The target is an HPt (histidine phosphotransfer) domain-containing protein from a Gammaproteobacteria bacterium, and the sequence shown may be just one domain of it. The site is a mostly helical surface rich in glutamate, and the binder is a nanobody of 117 residues.

Target sequence: MGDQSESVAAQMAALREKYAKKLRGRVEEIQSHWETLQADWQPNLVEELHREAHTIAGTGLTFGFKQLGETARQLEHAIQPLSQSEQPPNEAQSQQIVTLISELQQAVEQSDE

Starting binder: QVQLQESGGGLVQPGGSLRLSCAASGFTMDIYDFRWYRQAPGEEREFVAFISGSEDYTNYADSVKGRFTISRDNGKNTLYLQMNSLKPEDTAVYFCVAGRRGRGASWGQGTQVTVSS

Predicted complex (target, then binder):
């Protein structure tokens, strides 16, 4: 009970800020995994990339980052065929993923403003 | 160009601990993310741990979660992997990797960890 409205608002703002920082790290991890895969394609590592995209897609809307969540879902869908294949992506698939990761990075940076 | 040198590997008994170090040079460490990967003989390379540039975010492979801790000391330009409760399945060459948005990955040469009774 105690201090209700001001304390709750301060707690919500802090939670959202901590979430945004974790999203930055998750997007850094996505970029990191993608760069590793581009240099040395290893099908078993695609699942880590897919899992991270899935996490952002599911939680982005929950914390009010709609564009981030939608972009992450597009990325998740672009990665899914690669997780079902032992073949590296073709040029079109690679370009799509590069573009979506760039958009994801942009969305995270804009949410800091 | 980033240059990375791993150390701290060796032979240890099951249940033991090791701390790997990765000395980084040729850059300002605080804007790079870092990773550890490992590769056992005849196996594909496996993700172990990740730490973001801001240090606010870490992630681990399920197989090492709760036993391994990644950390960094930007003042010493050194990345660490603390490995506890080691198992024979952790036997591998361990590689540190540095990355920065759009710049690709730089790899160390690896350090051998052997867990055997």
């Amino acid at each position: 009970m105690g201090d209700q409205s001001e304390s709750v608002a301060a707690q919500m703002a802090a939670l959202r800020e901590k979430y945004a920082k974790k999203l930055r790290g998750r997007v850094e991890e996505i970029q990191s995994h993608w760069e590793t895969l581009q240099a040395d394609w290893q099908p078993n590592l695609v699942e880590e990339l897919h899992r991270e995209a899935h996490t952002i897609a599911g939680t982005g809307l929950t914390f009010g980052f709609k564009q981030l969540g939608e972009t992450a879902r597009q990325l998740e869908h672009a990665i899914q065929p690669l997780s079902q294949s032992e073949q590296p992506p073709n040029e079109a698939q690679s370009q799509q993923i590069v573009t979506l990761i760039s958009e994801l990075q942009q969305a995270v940076e804009q949410s800091d403003e | 160009q980033v240059q990375l040198q791993e150390s701290g590997g060796g032979l240890v008994q099951p249940g033991g601990s090791l701390r790997l170090s990765c000395a980084a040079s040729g850059f300002t460490m605080d804007i790079y993310d870092f990773r550890w990967y490992r590769q056992a003989p005849g196996e594909e390379r496996e993700f172990v741990a990740f730490i973001s540039g801001s240090e606010d975010y870490t992630n681990y492979a399920d197989s090492v979660k709760g036993r391994f801790t990644i950390s960094r000391d930007n003042g010493k330009n050194t990345l660490y992997l603390q490995m506890n409760s080691l198992k024979p399945e952790d036997t591998a060459v361990y590689f540190c990797v540095a990355g920065r948005r759009g710049r690709g990955a730089s790899w160390g040469q690896g350090t051998q960890v052997t867990v055997s009774s």

Numbering runs sequentially along each chain and follows no antibody scheme. Every structure is computed, and every effect comes from comparing predicted interfaces, with nothing measured.

At the start, the binder's CDR2 loop lies against target G25, R26, E28 and E29, CDR1 faces target S32 and T36, and CDR3 reaches target E35 and Q105. Framework residues meet the target around N44 and L45. Each design is one edit to the incumbent, the best binder so far.

## Design 1: D33S

If D33S is applied to the binder's CDR1, predicted binding goes up. Binder D33 holds its negative charge close to target E28, which is also negative. The neutral serine only brushes target E28 and S32. Elsewhere, binder F47 leaves target H33, and binder Y57 and N59 lose their hydrogen bonds to target E52. Since the design improves despite these losses, relief of repulsion is the likely cause. D33S is carried forward.

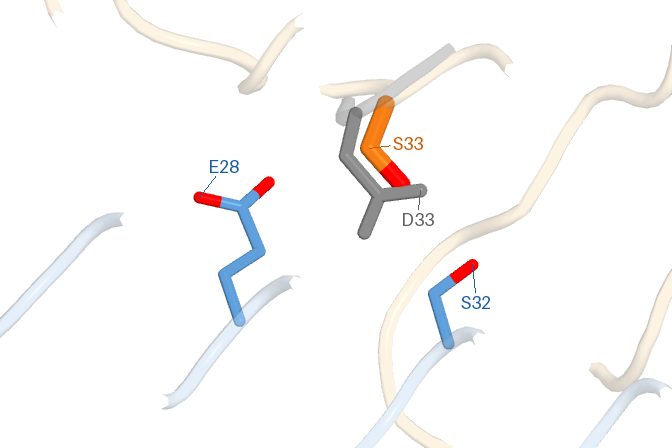
D33S beside target E28 and S32, with the old side chain in gray, the new one in orange and target residues in blue. These views use one predicted model apiece and draw its polar contacts as dashes; a bond that most other predictions lack is treated as absent in the text.

## Design 2: F50Y

The expectation for F50Y, in CDR2, is that it greatly weakens binding. Binder F50 rests against target E28 and E29, a reminder that glutamate has a carbon stem on which a ring can lie. Tyrosine adds just a hydroxyl, yet the binder can no longer be placed reliably on the target. There may be no room for that polar group, although there are no trustworthy new contacts to check. F50 stays.

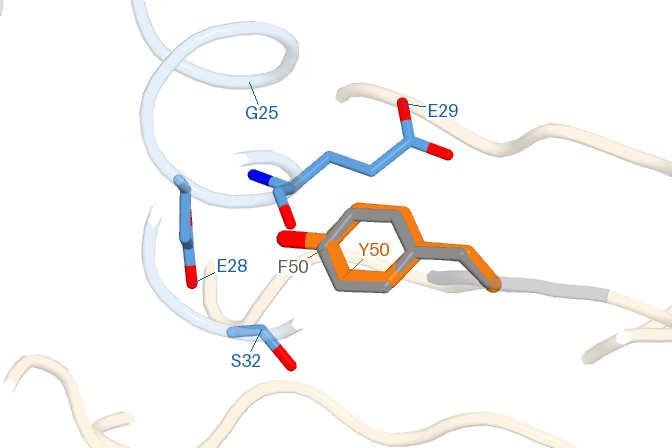
F50Y laid onto the earlier design's pose, with target G25, E28, E29 and S32.

## Design 3: Y57E

Y57E, also in CDR2, enters as a large predicted regression from the incumbent. Binder Y57 spreads across target G25, R26 and E29 and hydrogen-bonds to E29. With glutamate, no dependable arrangement of the complex emerges. The edit removes both the ring and the hydrogen-bond donor, and would probably bring a negative charge near target E29. It is dropped.

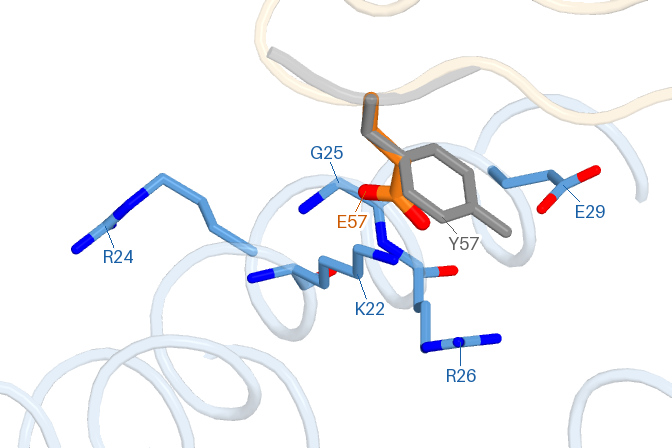
Y57E laid onto the earlier design's pose, with target K22, G25, R26 and E29.

## Design 4: G53T

With G53T applied to CDR2, modelled binding rises. Binder G53 has no side chain and hydrogen-bonds to target E28 through its backbone. Threonine keeps that bond and adds one from its hydroxyl to the same glutamate. A carboxylate readily accepts hydrogen bonds, so the extra donor plausibly explains the gain. The incumbent now carries D33S and G53T.

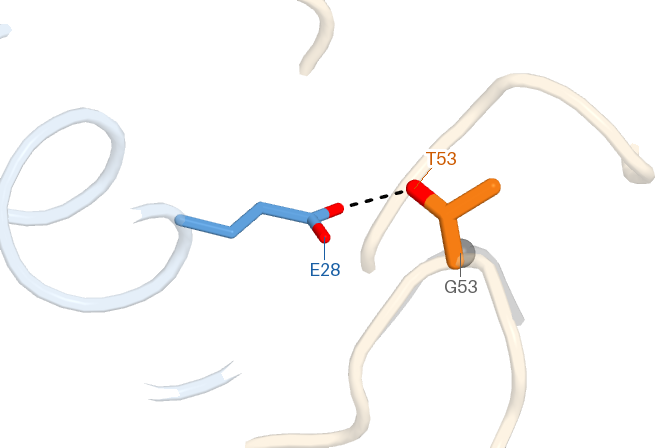
G53T beside target E28.

## Design 5: S52D

The prediction is that S52D, one position earlier in the loop, weakens binding. Binder S52 only grazes target G25 and E28. Aspartate settles against G25 but puts a negative charge near E28. Binder S33, which by now rests on target E28, loses that contact, while binder R101 gains a salt bridge to target E109. Repulsion seems to outweigh the gains, echoing the lesson of D33S. The edit is not kept.

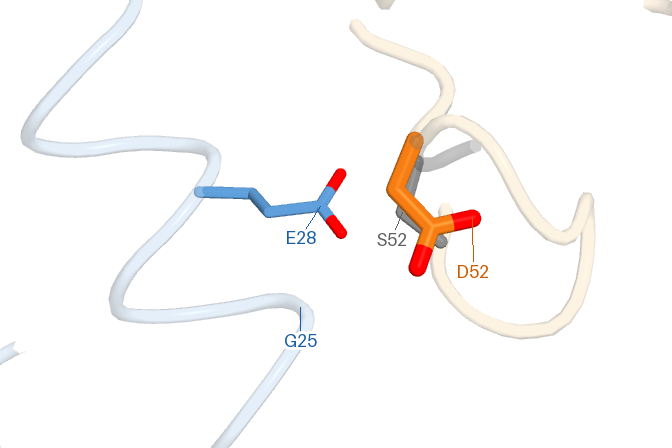
S52D beside target G25 and E28.

## Design 6: S52I

S52I registers as a steep computed decline from the incumbent. Isoleucine, like serine, makes only glancing contact with target G25 and E28, so its own contacts do not explain the result. Its neighbours shift, however: binder S33 and F50 come away from target E28, and binder T53 loses its backbone bond to it, though S33 gains a hydrogen bond to target S32. The branched side chain may disturb how the loop sits. Both edits here suggest a need for something small and neutral, and S52 remains.

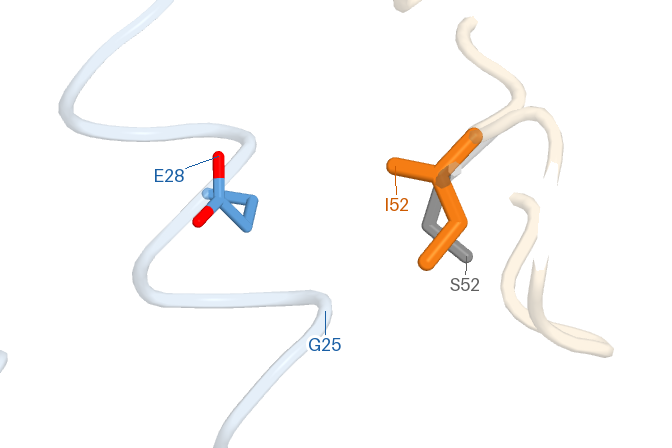
S52I beside target G25 and E28.

## Design 7: Y57N

If the binder takes Y57N, predicted binding falls sharply. In the incumbent, Y57 covers target K22 as well as G25, R26 and E29, and still hydrogen-bonds to E29. The asparagine design has no convincing docked position. Asparagine is neutral and can donate hydrogen bonds, which suggests that charge was not the only difficulty with Y57E and that the ring's reach and area matter. Y57 stays.

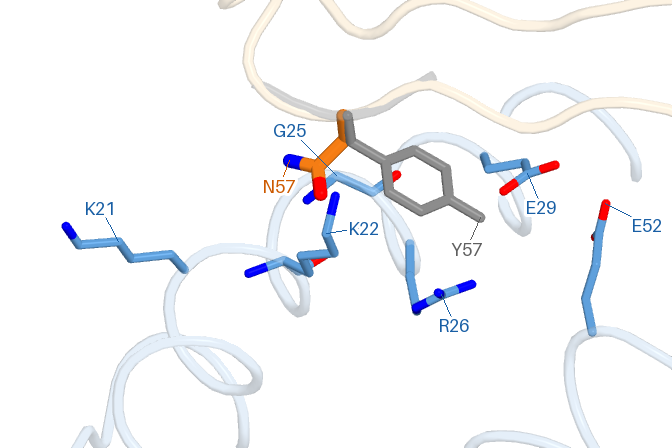
Y57N among target K22, G25, R26, E29 and E52.

## Design 8: F50L

F50L is expected to weaken binding a great deal. Where phenylalanine spans target E28 and E29, leucine reaches only E29. The wider interface also rearranges. Binder R35 gains a salt bridge to target E35, binder Y37 a hydrogen bond to target T36, and binder F47 contact with target H33. Against that, binder S33, E44 and G102 lose their respective contacts with target E28, N44 and E35. Taken with F50Y, this suggests that the position depends on the particular shape of an unsubstituted ring. The incumbent stands.

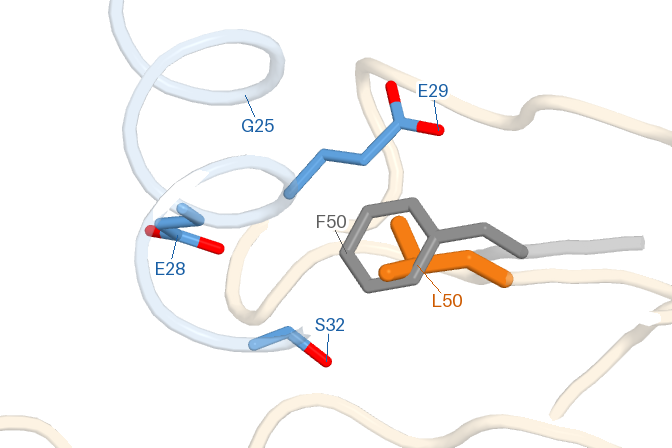
F50L among target G25, E28, E29 and S32.

## Design 9: N59Y

N59Y, at the end of CDR2, comes in as a predicted step down from the incumbent. Binder N59 touches target E29 and hydrogen-bonds to it. The longer tyrosine still touches E29, but also lies against target E48 and makes its hydrogen bond there instead. Binder S33 loses contact with target E28 too. A bond to E48 appears to be a poor trade for one to E29, and the edit is set aside.

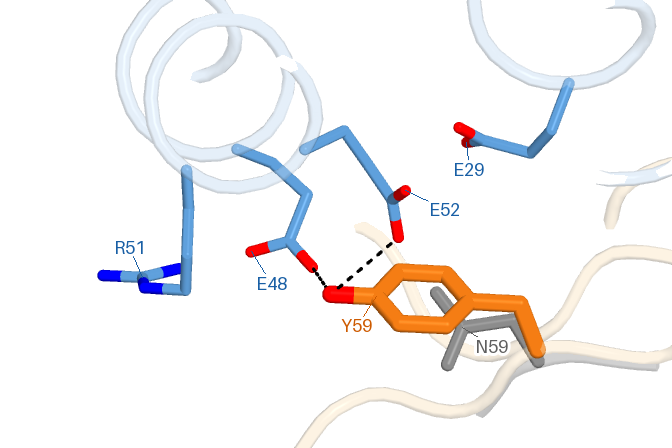
N59Y among target E29, E48, R51 and E52.

## Design 10: Y57A

When Y57A is applied, modelled binding goes down. Alanine still meets target G25 and R26 but gives up K22 and E29, including the hydrogen bond, and binder S33 leaves target E28. New contacts appear nearby: binder S52 meets target G25, binder D56 meets target K21, and the backbone of binder T58 bonds to target R26. The small side chain may let the loop settle closer, which would explain a milder loss than with glutamate or asparagine. The incumbent keeps its tyrosine.

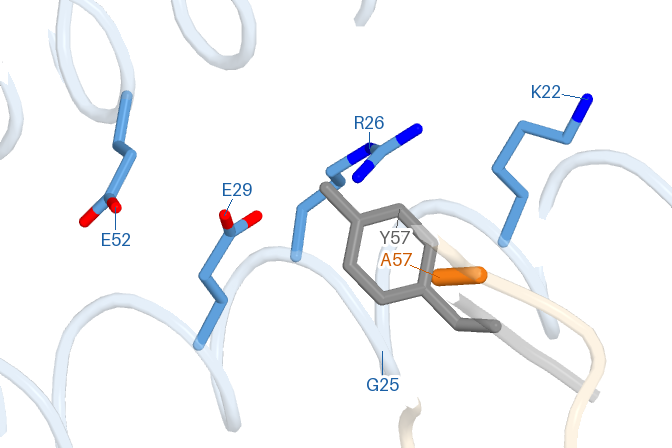
Y57A among target K22, G25, R26, E29 and E52.

## Design 11: R35K

The prediction for R35K, in CDR1, is that it strengthens binding. Binder R35 lies against target S32 and H33 and hydrogen-bonds to S32. Lysine stays against S32 and bonds to its backbone and side chain, as well as to target H33 and T36. Binder F47 regains target H33 and binder Y57 its bond to target E52, while binder Y37 slips off target T36. The charge is unchanged, so geometry is the likely reason: a compact ammonium group may fit this polar cluster better than arginine's broad, flat tip. R35K joins the incumbent.

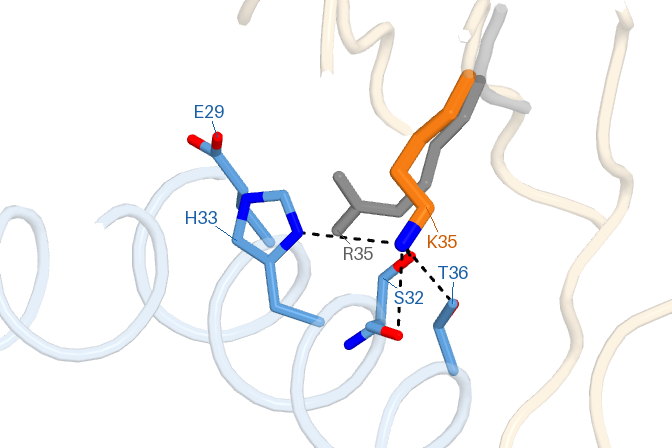
R35K among target E29, S32, H33 and T36.

## Design 12: N59L

N59L marks a large computed regression from the incumbent. Binder N59 now hydrogen-bonds to both target E29 and E52. Leucine is similar in size and still touches E29, but its side chain cannot form either bond. Binder Y57 also loses its bonds to those two glutamates, and binder F47 parts from target E48. Together with N59Y, this points to a short polar side chain that supports a shared hydrogen-bond network. N59 is retained.

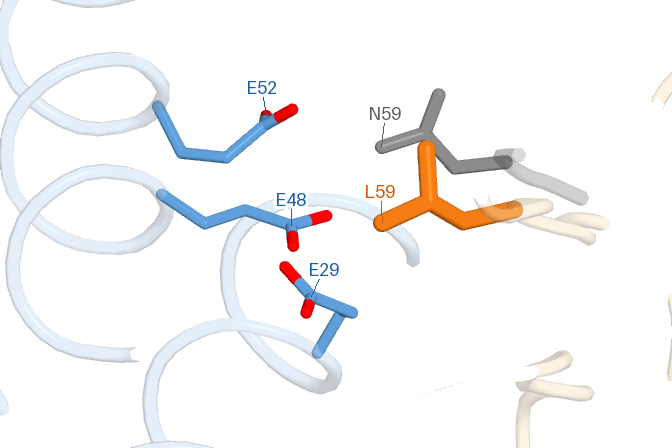
N59L among target E29, E48 and E52.

## Design 13: Y57G

If Y57G is made, predicted binding drops steeply. The incumbent's tyrosine lies over target G25, R26 and E29 and bonds to E29 and E52, whereas glycine keeps no lasting contact with the target. It lacks even alanine's methyl group and may also loosen the loop, which could be why it costs more than Y57A. The edit is discarded.

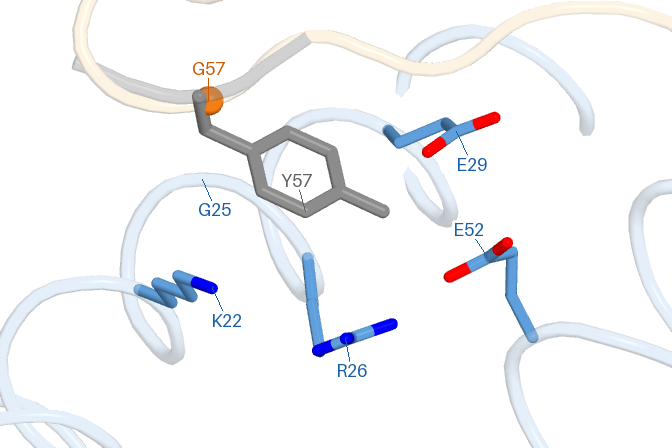
Y57G among target K22, G25, R26, E29 and E52.

## Design 14: Y57R

The expectation is that Y57R weakens binding severely. The tyrosine's packing and hydrogen bonds give way to a complex too uncertain to read. A positive charge can look attractive on an acidic surface, but this corner also holds target K22 and R26, which may repel it. A long, flexible side chain is probably also a poor substitute for a rigid ring. The incumbent is unchanged.

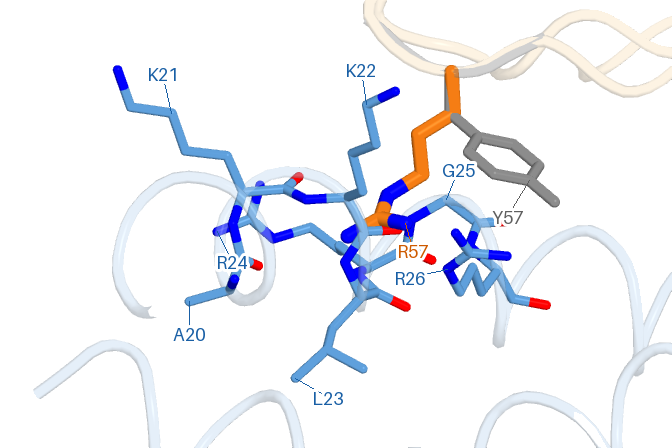
Y57R laid onto the earlier design's pose, with target residues A20 through R26.

## Design 15: G99A

G99A, in CDR3, enters as a predicted improvement on the incumbent. Binder G99 has no consistent contact with the target, while alanine's methyl group rests on target S32. The backbone of binder G104 gains a hydrogen bond to target E35, and binder Y37 and A105 close onto target T36, although binder Y57 loses its bond to target E52. The methyl may both fill a small gap and steady the loop against the helix. G99A is carried forward.

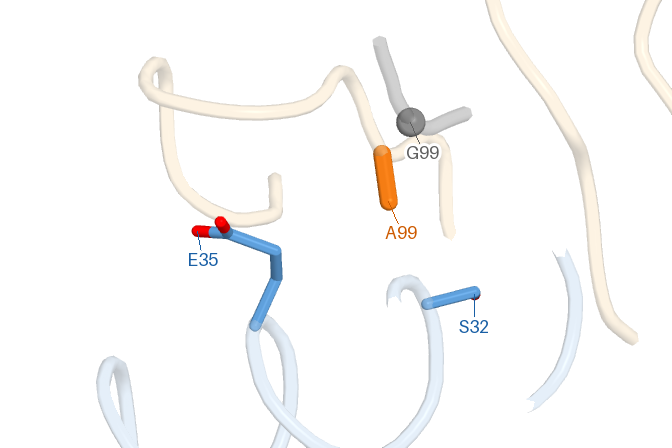
G99A beside target S32 and E35.

## Design 16: K35R

If K35R restores the original arginine, modelled binding goes down. Lysine's hydrogen bonds to target H33, T36 and the S32 backbone disappear. Arginine keeps the bond to the S32 side chain, lies against S32 and H33, and adds a bond to the backbone of target E29 and a salt bridge to target E52. Meanwhile binder F47 leaves target H33 and binder N59 loses its bond to E52. The salt bridge apparently does not repay what it displaces, in agreement with the earlier comparison at this position. K35 stays.

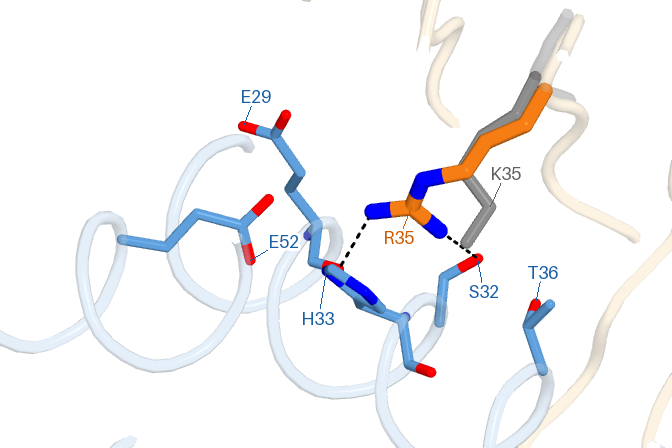
K35R among target E29, S32, H33, T36 and E52.

## The final binder and its interface

The best binder overall is design 15, which carries D33S, R35K, G53T and G99A. Its predicted binding is far better than that of the start, and its interface is modelled with confidence.

Final binder: QVQLQESGGGLVQPGGSLRLSCAASGFTMDIYSFKWYRQAPGEEREFVAFISTSEDYTNYADSVKGRFTISRDNGKNTLYLQMNSLKPEDTAVYFCVAARRGRGASWGQGTQVTVSS

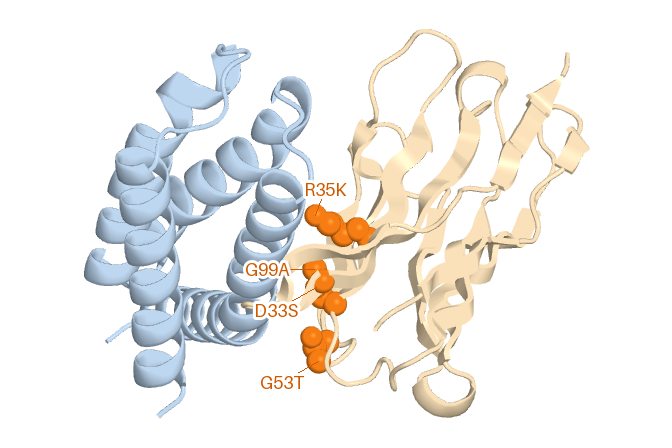
The whole final complex, with the target in pale blue, the binder in pale orange and the side chains that differ from the start as orange spheres.

The predictions favor a binder anchored by two aromatic rings in CDR2: F50 over target E28, E29 and S32, and Y57 over target K22, G25, R26 and E29. Around them, they favor neutral hydrogen-bond donors facing the glutamates, with binder T53 at target E28 and binder N59 at target E29 and E52. Further along the helix, lysine at binder position 35 suits target S32, H33 and T36, and alanine at binder position 99 adds a close fit against S32. Framework residues Y37, E44, R45, F47 and W107, with more of CDR3, complete the modelled interface, though no edit tests them.

The predictions disfavor negative charge near target E28 at binder positions 33 and 52, where serine does best among the residues tried. They also count against bulk at binder position 52, arginine at 35, leucine or tyrosine at 59, and every tested replacement of the rings at 50 and 57, even one that adds only a hydroxyl.